Binder mutations against a VOC family protein

The target is a VOC family protein from Oceanospirillaceae.

Target sequence: MPEQTHLITPYIMVKDADTSLDFYQRAFGFEGAVMMRDPAGKAVHAEVRRNGVLIAMFATEGAFGSTQQSPASSGLPSPIGLYMYCEDVDALVARAVAAGAEAVGEVDTQFWGDRTGCLRDPDGYGWTFATQVADFDPSKIPPGFKSDF

Starting minibinder: GYESAEDLLENPPPGVSEEAVRRAIILYRFLEQSPELAEELLEAVDEVPEYSPEEKEFLKEFIDLAAEELRRERQ

The two are predicted to dock like this:
């Protein structure tokens, strides 16, 4: 069993896991593989990792009789965002956009000290990549917001 | 360039989608900060199976020309 650094791993449905695997490798630089195929050859379990750490698991829609749909298939935005730290968010976003990802907004430094870039993958899932560039400073919370920091 | 970007969006080259032009404009912004990324961006574009030959040619030529211009301006 691979070692996890977090108790929860995303498991998502995609239109075609072979296509999504290729995208995640090219656009986000992940290592990955299809781990299981059904008798018809459909990829029903795939994994992507970074530096040996499992990032996400995914399956082609319909796998194991599931009715779950990707945002691209349902036409509804994903209510879940995937927030992941990386060494250089500017370079990552540039490479991902060149590789076909959709940039959502601009790469910018947030008041909590992270420089973030938001990308939408072809299945409609949102990824926020972040590089910490400053420590969190509660005095930078926007005026009028109540906080417990 | 920003007026040139708006002209490209209104009058894209033949066979080049508005989406490809928007992508080029975004990539230009990153090249302004880090023109050394050009080689990696060219490779990434070339490997996308969903891009048409016209889109690949446009994006690669744009990246090459932008990076060369920006390096000269930094001299």
């Amino acid at each position: 069993m691979p070692e996890q650094t977090h108790l929860i791993t995303p498991y998502i449905m995609v239109k075609d896991a072979d296509t999504s695997l290729d995208f995640y490798q090219r656009a986000f630089g992940f290592e990955g593989a299809v781990m299981m195929r059904d008798p018809a050859g459909k990829a029903v379990h795939a994994e992507v990792r970074r530096n040996g750490v499992l990032i996400a698991m995914f399956a082609t829609e319909g796998a194991f009789g599931s009715t779950q749909q990707s945002p691209a298939s349902s036409g509804l935005p994903s209510p879940i965002g995937l927030y992941m730290y990386c060494e250089d968010v500017d370079a990552l976003v540039a490479r991902a956009v060149a590789a076909g990802a959709e940039a959502v907004g601009e790469v910018d430094t947030q008041f909590w000290g992270d420089r973030t870039g938001c990308l939408r993958d072809p299945d409609g899932y949102g990824w926020t990549f972040a590089t910490q560039v400053a420590d969190f400073d509660p005095s930078k919370i926007p005026p009028g917001f109540k906080s417990d920091f | 360039g920003y007026e040139s970007a708006e002209d490209l969006l209104e009058n894209p080259p033949p066979g080049v989608s508005e989406e490809a032009v928007r992508r080029a404009i975004i990539l230009y912004r990153f090249l302004e900060q880090s023109p050394e990324l050009a080689e990696e961006l060219l490779e990434a574009v070339d490997e996308v199976p969903e891009y048409s030959p016209e889109e690949k040619e446009f994006l690669k030529e744009f990246i090459d020309l932008a990076a060369e211009e920006l390096r000269r301006e930094r001299q």

Every structure and outcome described here is computed, and none comes from a measurement.

1. Phe30→Leu + Tyr51→Phe sharply decreases predicted affinity relative to the starting design. Originally, Phe30 in binder helix 2 rests against target Asp90, Val93, Ala94 and Val107, while the binder's loop residue Tyr51 hydrogen-bonds to the backbone of target Ala98 and Gly100. The mutations remove a ring and a hydroxyl, respectively. No reliable bound arrangement emerges, and either change could be responsible.

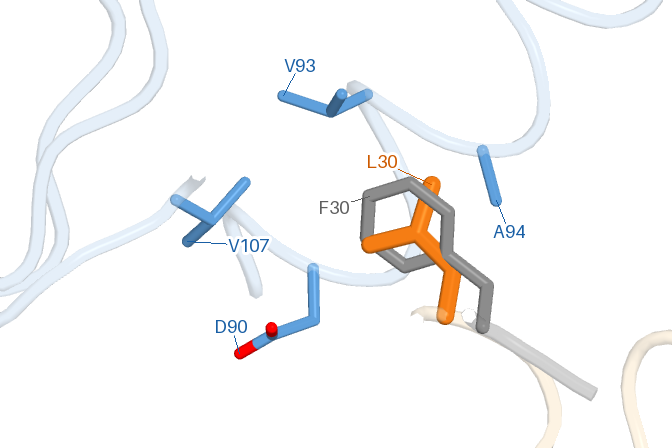
Phe30→Leu beside target Asp90, Val93, Ala94 and Val107, with the old side chain gray, the new one orange and target residues blue. Throughout, dashed lines are the polar contacts of just the one model drawn; some don't hold up in repeat predictions, and the text doesn't count them.

2. With Arg23→Val + Gln33→His, predicted affinity decreases greatly. Both sites lie in binder helix 2, where Arg23 hydrogen-bonds to the backbone of target Val97 and Ala101, and Gln33 only grazes target Asp90. Valine is short and has no side-chain donor, making it the likelier reason the binder can no longer be placed with confidence.

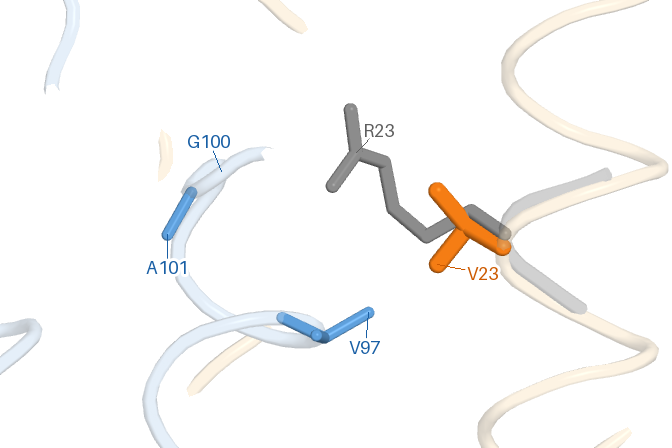
Arg23→Val, overlaid on the earlier pose, near target Val97, Gly100 and Ala101.

3. Tyr51→Ile + Asp64→Ala brings a large decrease in predicted affinity. Asp64, in binder helix 4, has no lasting target contact, so suspicion falls on position 51. Isoleucine offers neither the hydroxyl that bonds to the target backbone nor a flat ring to lay against target Gly100. The binding mode becomes uncertain.

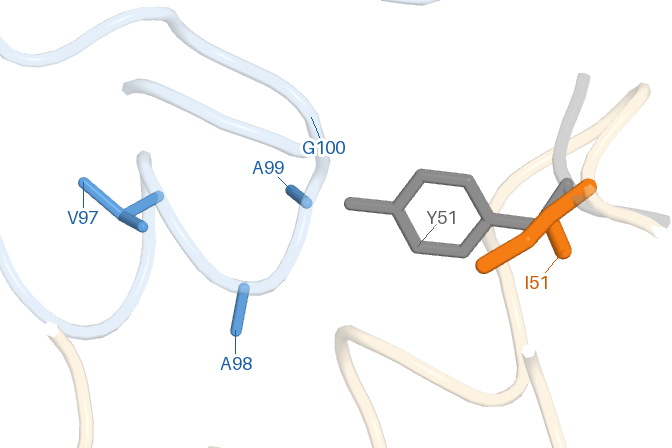
Tyr51→Ile beside target Val97 through Gly100.

4. For Arg23→Trp + Ile26→Phe, predicted affinity decreases steeply. Both original residues reach from binder helix 2 to target Val97. Two bulky rings a helical turn apart may crowd that spot, and tryptophan cannot reproduce arginine's spread of hydrogen-bond donors, but the modelled complex is too uncertain to confirm this.

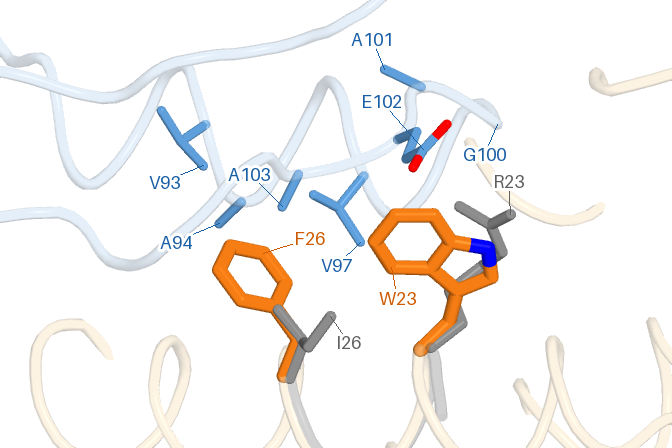
Arg23→Trp + Ile26→Phe, overlaid on the earlier pose, around target Val97, Gly100 and Ala101.

5. Phe30→Lys + Leu37→Val decreases predicted affinity by a wide margin. Lysine brings a charge to where the binder's ring met target Val93, Ala94 and Val107, and valine shortens the helix 3 side chain that touched target Ala91. The binder finds no clear position, possibly because burying that charge is costly.

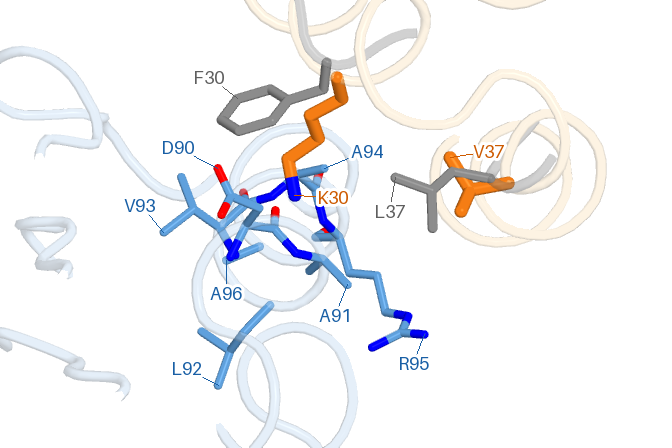
Phe30→Lys + Leu37→Val, overlaid on the earlier pose, along target Asp90 through Ala96.

6. After Leu27→Val + Val48→Asn, predicted affinity decreases heavily. Leu27 in binder helix 2 covers Ala94, Val97 and Ala98 on a target helix, and the binder's loop residue Val48 meets target Ala99. Such small target side chains probably require reach from the binder, which valine at 27 lacks. The more polar Asn48 may also contribute, and no dependable complex forms to separate the two.

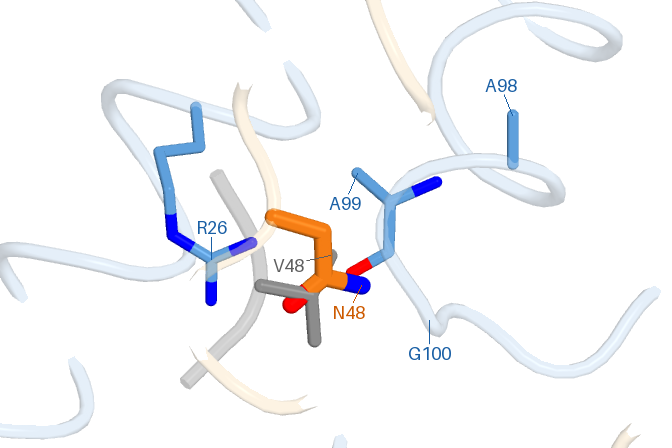
Val48→Asn near target Arg26, Ala98, Ala99 and Gly100.

7. Leu37→Gly + Pro49→Asp leaves predicted affinity about the same, so the starting design stays. Binder position 37 loses its contact with target Ala91, and loop position 49 no longer brushes target Asp22 and Arg26. Meanwhile, binder Phe30 trades target Val93 and Val107 for Ala91, binder Arg23 gains a hydrogen bond to the target's Gly100 backbone, and binder Ala44 reaches target Ala99. These adjustments may offset the losses.

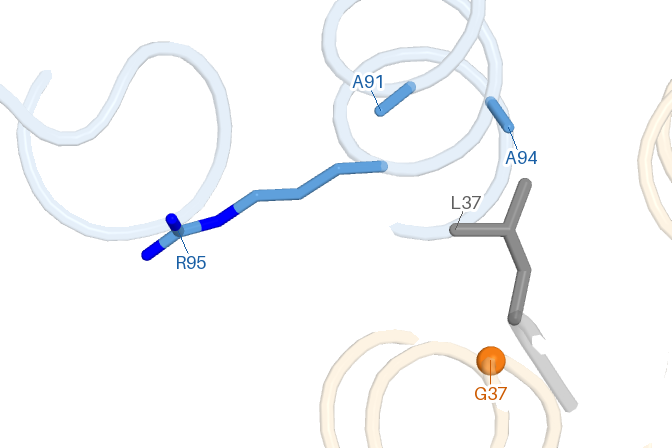
Leu37→Gly facing target Ala91, Ala94 and Arg95.

8. Arg23→Leu + Glu40→Asp produces a severe decrease in predicted affinity. Leucine cannot make Arg23's hydrogen bonds to the target backbone. Aspartate keeps the charge of Glu40 in binder helix 3 but may be too short for its salt bridge to target Arg95. With polar contacts on both helices at stake, the binder's placement becomes unreliable.

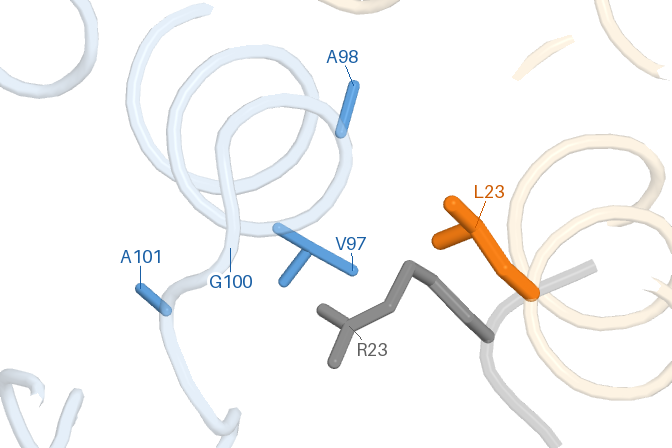
Arg23→Leu beside target Val97, Ala98, Gly100 and Ala101.

9. With Leu9→Ala + Arg29→Lys, predicted affinity increases, and this becomes the best design so far. In binder helix 2, Arg29 only skimmed Glu106 on a target loop, whereas Lys29 forms a salt bridge with it. The charge is unchanged, so lysine's geometry may simply fit better. Position 9 in binder helix 1 has no steady target contact before or after, though an indirect effect is possible. Both mutations carry forward.

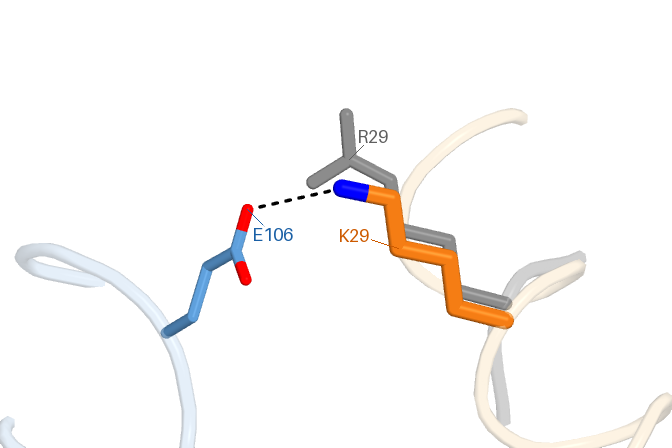
Arg29→Lys next to target Glu106.

10. Arg23→Tyr + Lys29→Tyr greatly decreases predicted affinity against the best design so far. The binder gives up two positive side chains, one bonded to the target backbone at Val97 and Ala101, the other paired with target Glu106. Neutral rings seem poor substitutes, and no convincing complex results.

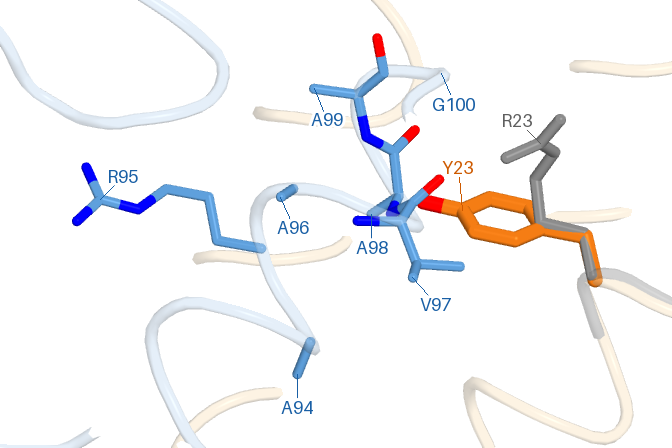
Arg23→Tyr, overlaid on the earlier pose, along target Ala94 through Gly100.

11. For Glu50→Asn + Tyr51→Phe, the decrease in predicted affinity is large. Binder Glu50, initially paired with target Arg26, only grazes target Thr19 in the best design so far. Losing Tyr51's hydrogen bonds to target Ala98 and Gly100 is thus the more visible cost. However, the binder loop also loses a charge, and the uncertain structure cannot distinguish these effects.

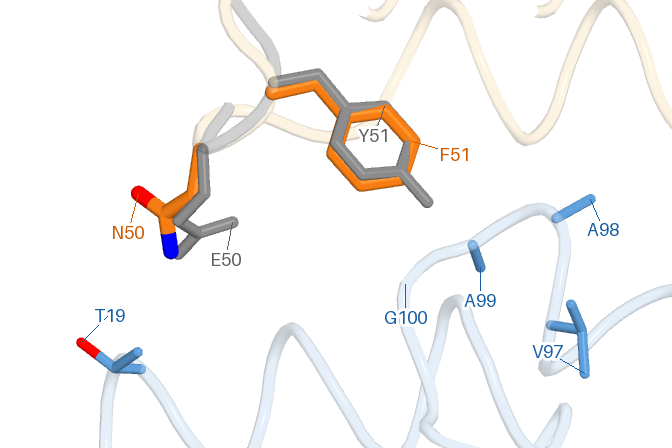
Glu50→Asn + Tyr51→Phe with target Thr19 and Val97 through Gly100.

12. Leu27→Tyr + Glu47→Trp strongly decreases predicted affinity. Glu47 in binder helix 3 hardly meets target Arg26, while binder Leu27 sits centrally on target Ala94, Val97 and Ala98. A large ring with a polar tip may not fit there, which could explain why the binder has no settled position.

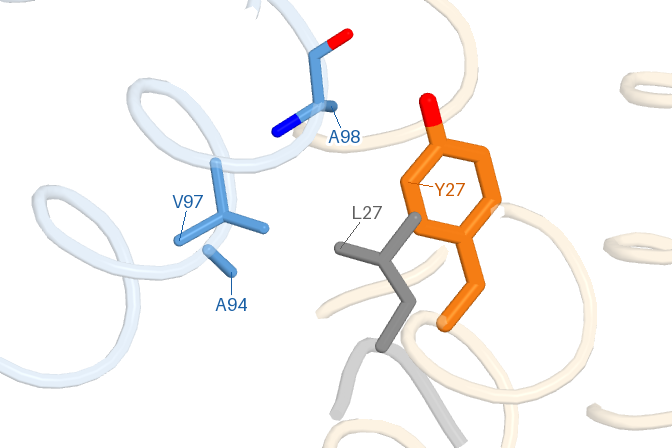
Leu27→Tyr against target Ala94, Val97 and Ala98.

13. With Leu27→Phe + Phe30→Tyr, predicted affinity decreases sharply. The original binder residues together cover the target helix from Asp90 to Ala98. Enlarging both may hold the helices apart, and the new hydroxyl could land among nonpolar groups, although the predicted arrangement is too doubtful to tell.

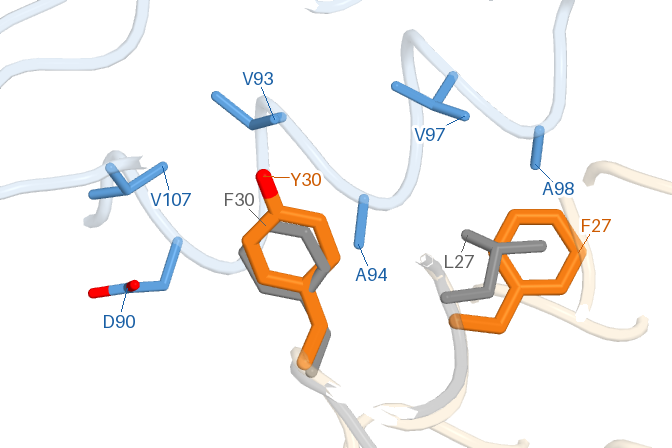
Leu27→Phe + Phe30→Tyr near target Asp90, Val93, Ala94, Val97, Ala98 and Val107.

14. Leu27→Val + Lys29→Leu causes a steep decrease in predicted affinity. The binder loses its salt bridge to target Glu106, shortens its side chain over target Ala94, Val97 and Ala98, and no longer docks convincingly. Smaller and larger replacements for Leu27 have now fared poorly, suggesting a close fit, though each came with another mutation.

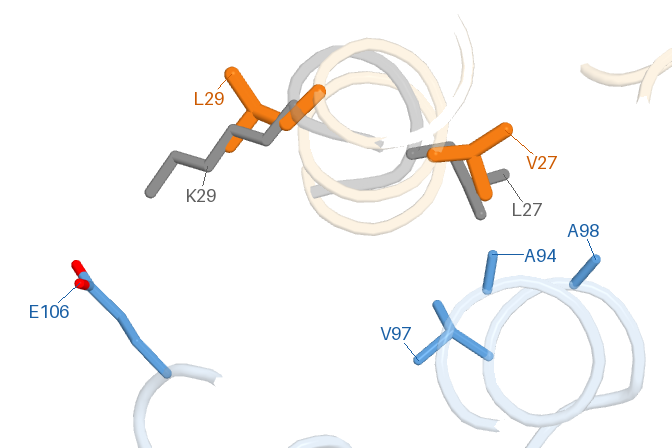
Leu27→Val + Lys29→Leu with target Ala94, Val97, Ala98 and Glu106.

15. Ile25→Lys + Val48→Thr increases predicted affinity, and both mutations join the best design so far. Threonine, shaped like valine, keeps the contact with target Ala99 and adds a hydrogen bond to target Arg26. Nearby, binder Glu50 regains its salt bridge to that arginine, binder Tyr51 adds a hydrogen bond to the target's Val97 backbone, and binder Ala44 meets target Ala99. A better-seated loop is a plausible cause. Position 25 in binder helix 2 makes no steady target contact either way, but its share is not isolated.

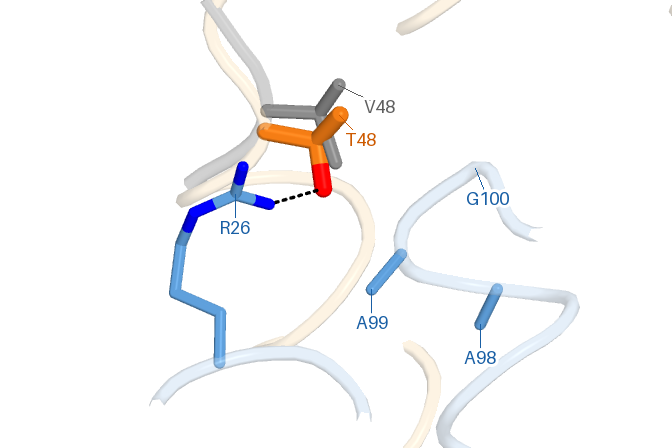
Val48→Thr near target Arg26, Ala98, Ala99 and Gly100.

16. After Phe30→Met + Ala44→Glu, predicted affinity decreases greatly. Ala44 in binder helix 3 lies close against target Arg95, Ala98 and Ala99, probably leaving little room for glutamate despite the nearby positive charge. Methionine also replaces the ring on target Val93 and Val107 with a flexible chain. No trustworthy complex shows which matters more.

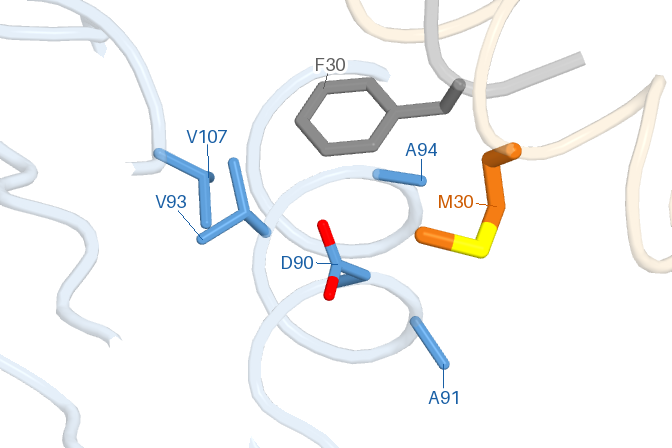
Phe30→Met beside target Asp90, Ala91, Val93, Ala94 and Val107.

17. For Phe30→Ala + Gln33→Arg, predicted affinity increases, and the pair is kept. Binder Ala30 only brushes target Asp90 and Ala94, giving up the ring's packing. Where Gln33 made glancing contact, however, Arg33 lies against target Asp90 and forms a salt bridge, despite the like charge of target Arg115 nearby. Binder Arg23 also gains a hydrogen bond to the target's Gly100 backbone. The small alanine may make room for the arginine, but neither is tested alone.

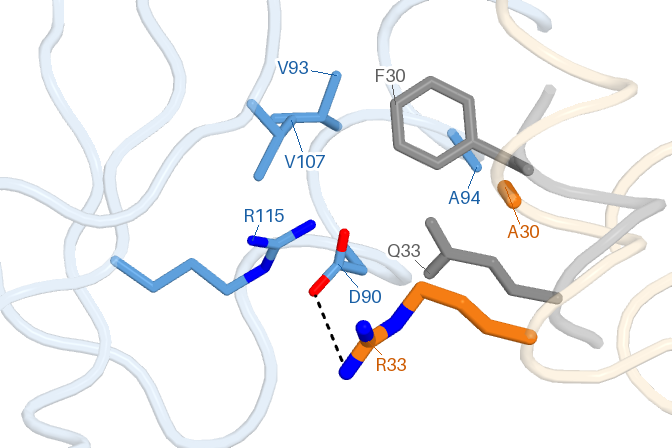
Phe30→Ala + Gln33→Arg with target Asp90, Val93, Ala94, Val107 and Arg115.

18. Arg23→Tyr + Val45→Met decreases predicted affinity severely. Met45 in binder helix 3 touches target Ala98 just as valine did. Tyr23 still meets target Val97 but exchanges the backbone hydrogen bonds at Val97, Gly100 and Ala101 for bonding at Ala103. Binder helix 2 appears to shift: its Arg22 bonds to the target backbone at Ala103 and Gly105, and its Lys29 nears the target's positive Arg115. Binder Ile26 and Leu27 lose target Val97, and Leu27 also loses Ala98. The new hydrogen bonds apparently do not repay these losses.

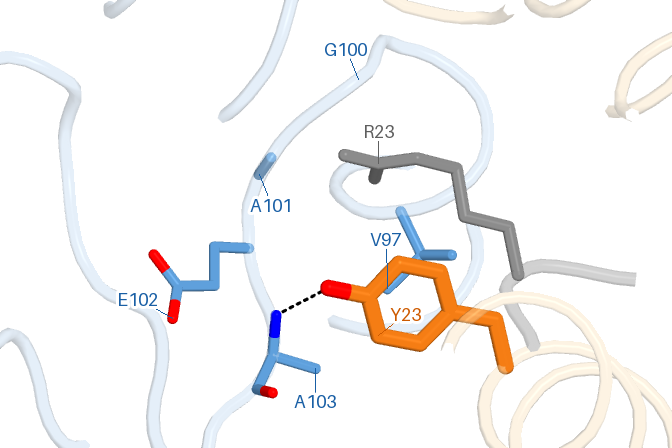
Arg23→Tyr beside target Val97 and Gly100 through Ala103.

19. With Arg22→Lys + Tyr51→Phe, predicted affinity is essentially unchanged, and neither mutation is kept. Position 22 in binder helix 2 has no steady target contact. Phe51 loses tyrosine's hydrogen bonds but rests on target Ala98 and Gly100. Binder Thr48 switches its hydrogen bond from target Arg26 to the Ala98 backbone, binder Pro49 settles against that arginine, and binder Leu27 and Leu41 lose target Ala98. Unlike designs 1 and 11, this one tolerates Phe51, perhaps because Thr48 compensates, or because the accompanying mutations did the earlier damage.

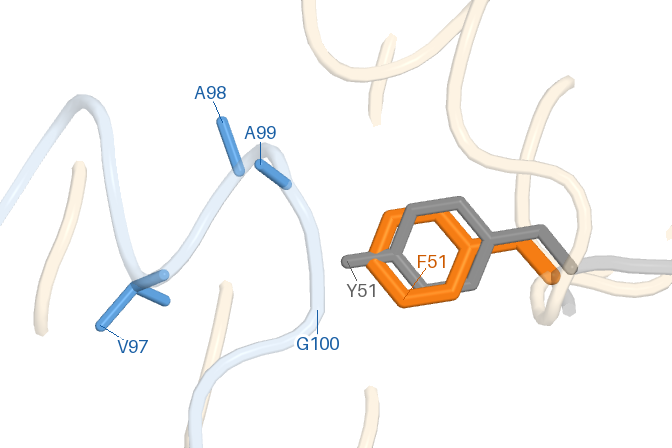
Tyr51→Phe beside target Val97 through Gly100.

The best design overall is design 17, with predicted affinity far above the start. It carries Leu9→Ala + Ile25→Lys + Arg29→Lys + Phe30→Ala + Gln33→Arg + Val48→Thr.

Final sequence: GYESAEDLAENPPPGVSEEAVRRAKILYKALERSPELAEELLEAVDETPEYSPEEKEFLKEFIDLAAEELRRERQ

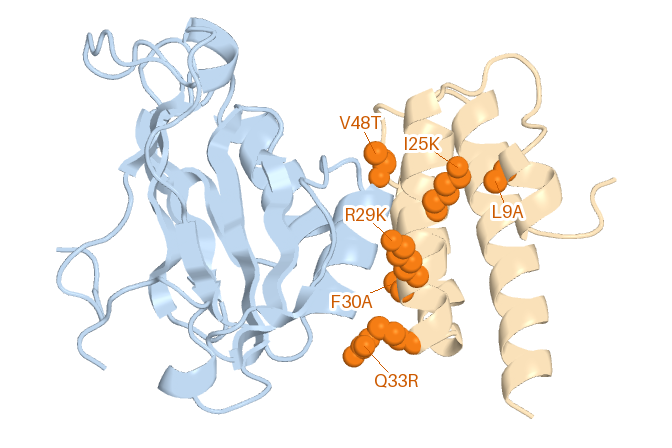
The final complex, with the target pale blue, the binder pale orange and side chains that differ from the start as orange spheres.

The predictions favor a binder that covers the target's Ala94, Val97 and Ala98 with aliphatic side chains, here Ile26, Leu27, Leu41, Ala44 and Val45. Where that target helix ends in a loop, they favor hydrogen-bond donors for the exposed backbone, above all binder Arg23, which no design replaces without a large predicted loss. Binder position 51 suits an aromatic ring, whose hydroxyl is dispensable in at least one setting.

Around this center, the favored design pairs binder Lys29 with target Glu106, binder Arg33 with target Asp90, binder Glu40 with target Arg95, and binder Thr48 and Glu50 with target Arg26. Binder position 30 can be small when Arg33 is present, and Leu37 appears to matter less. Since all mutations come in pairs, the cautions are inferences, but the predictions argue against hydrophobic or aromatic residues at binder position 23, shrinking or enlarging Leu27, removing the charge at 29, a large charged residue at 44, and losing the ring at 51.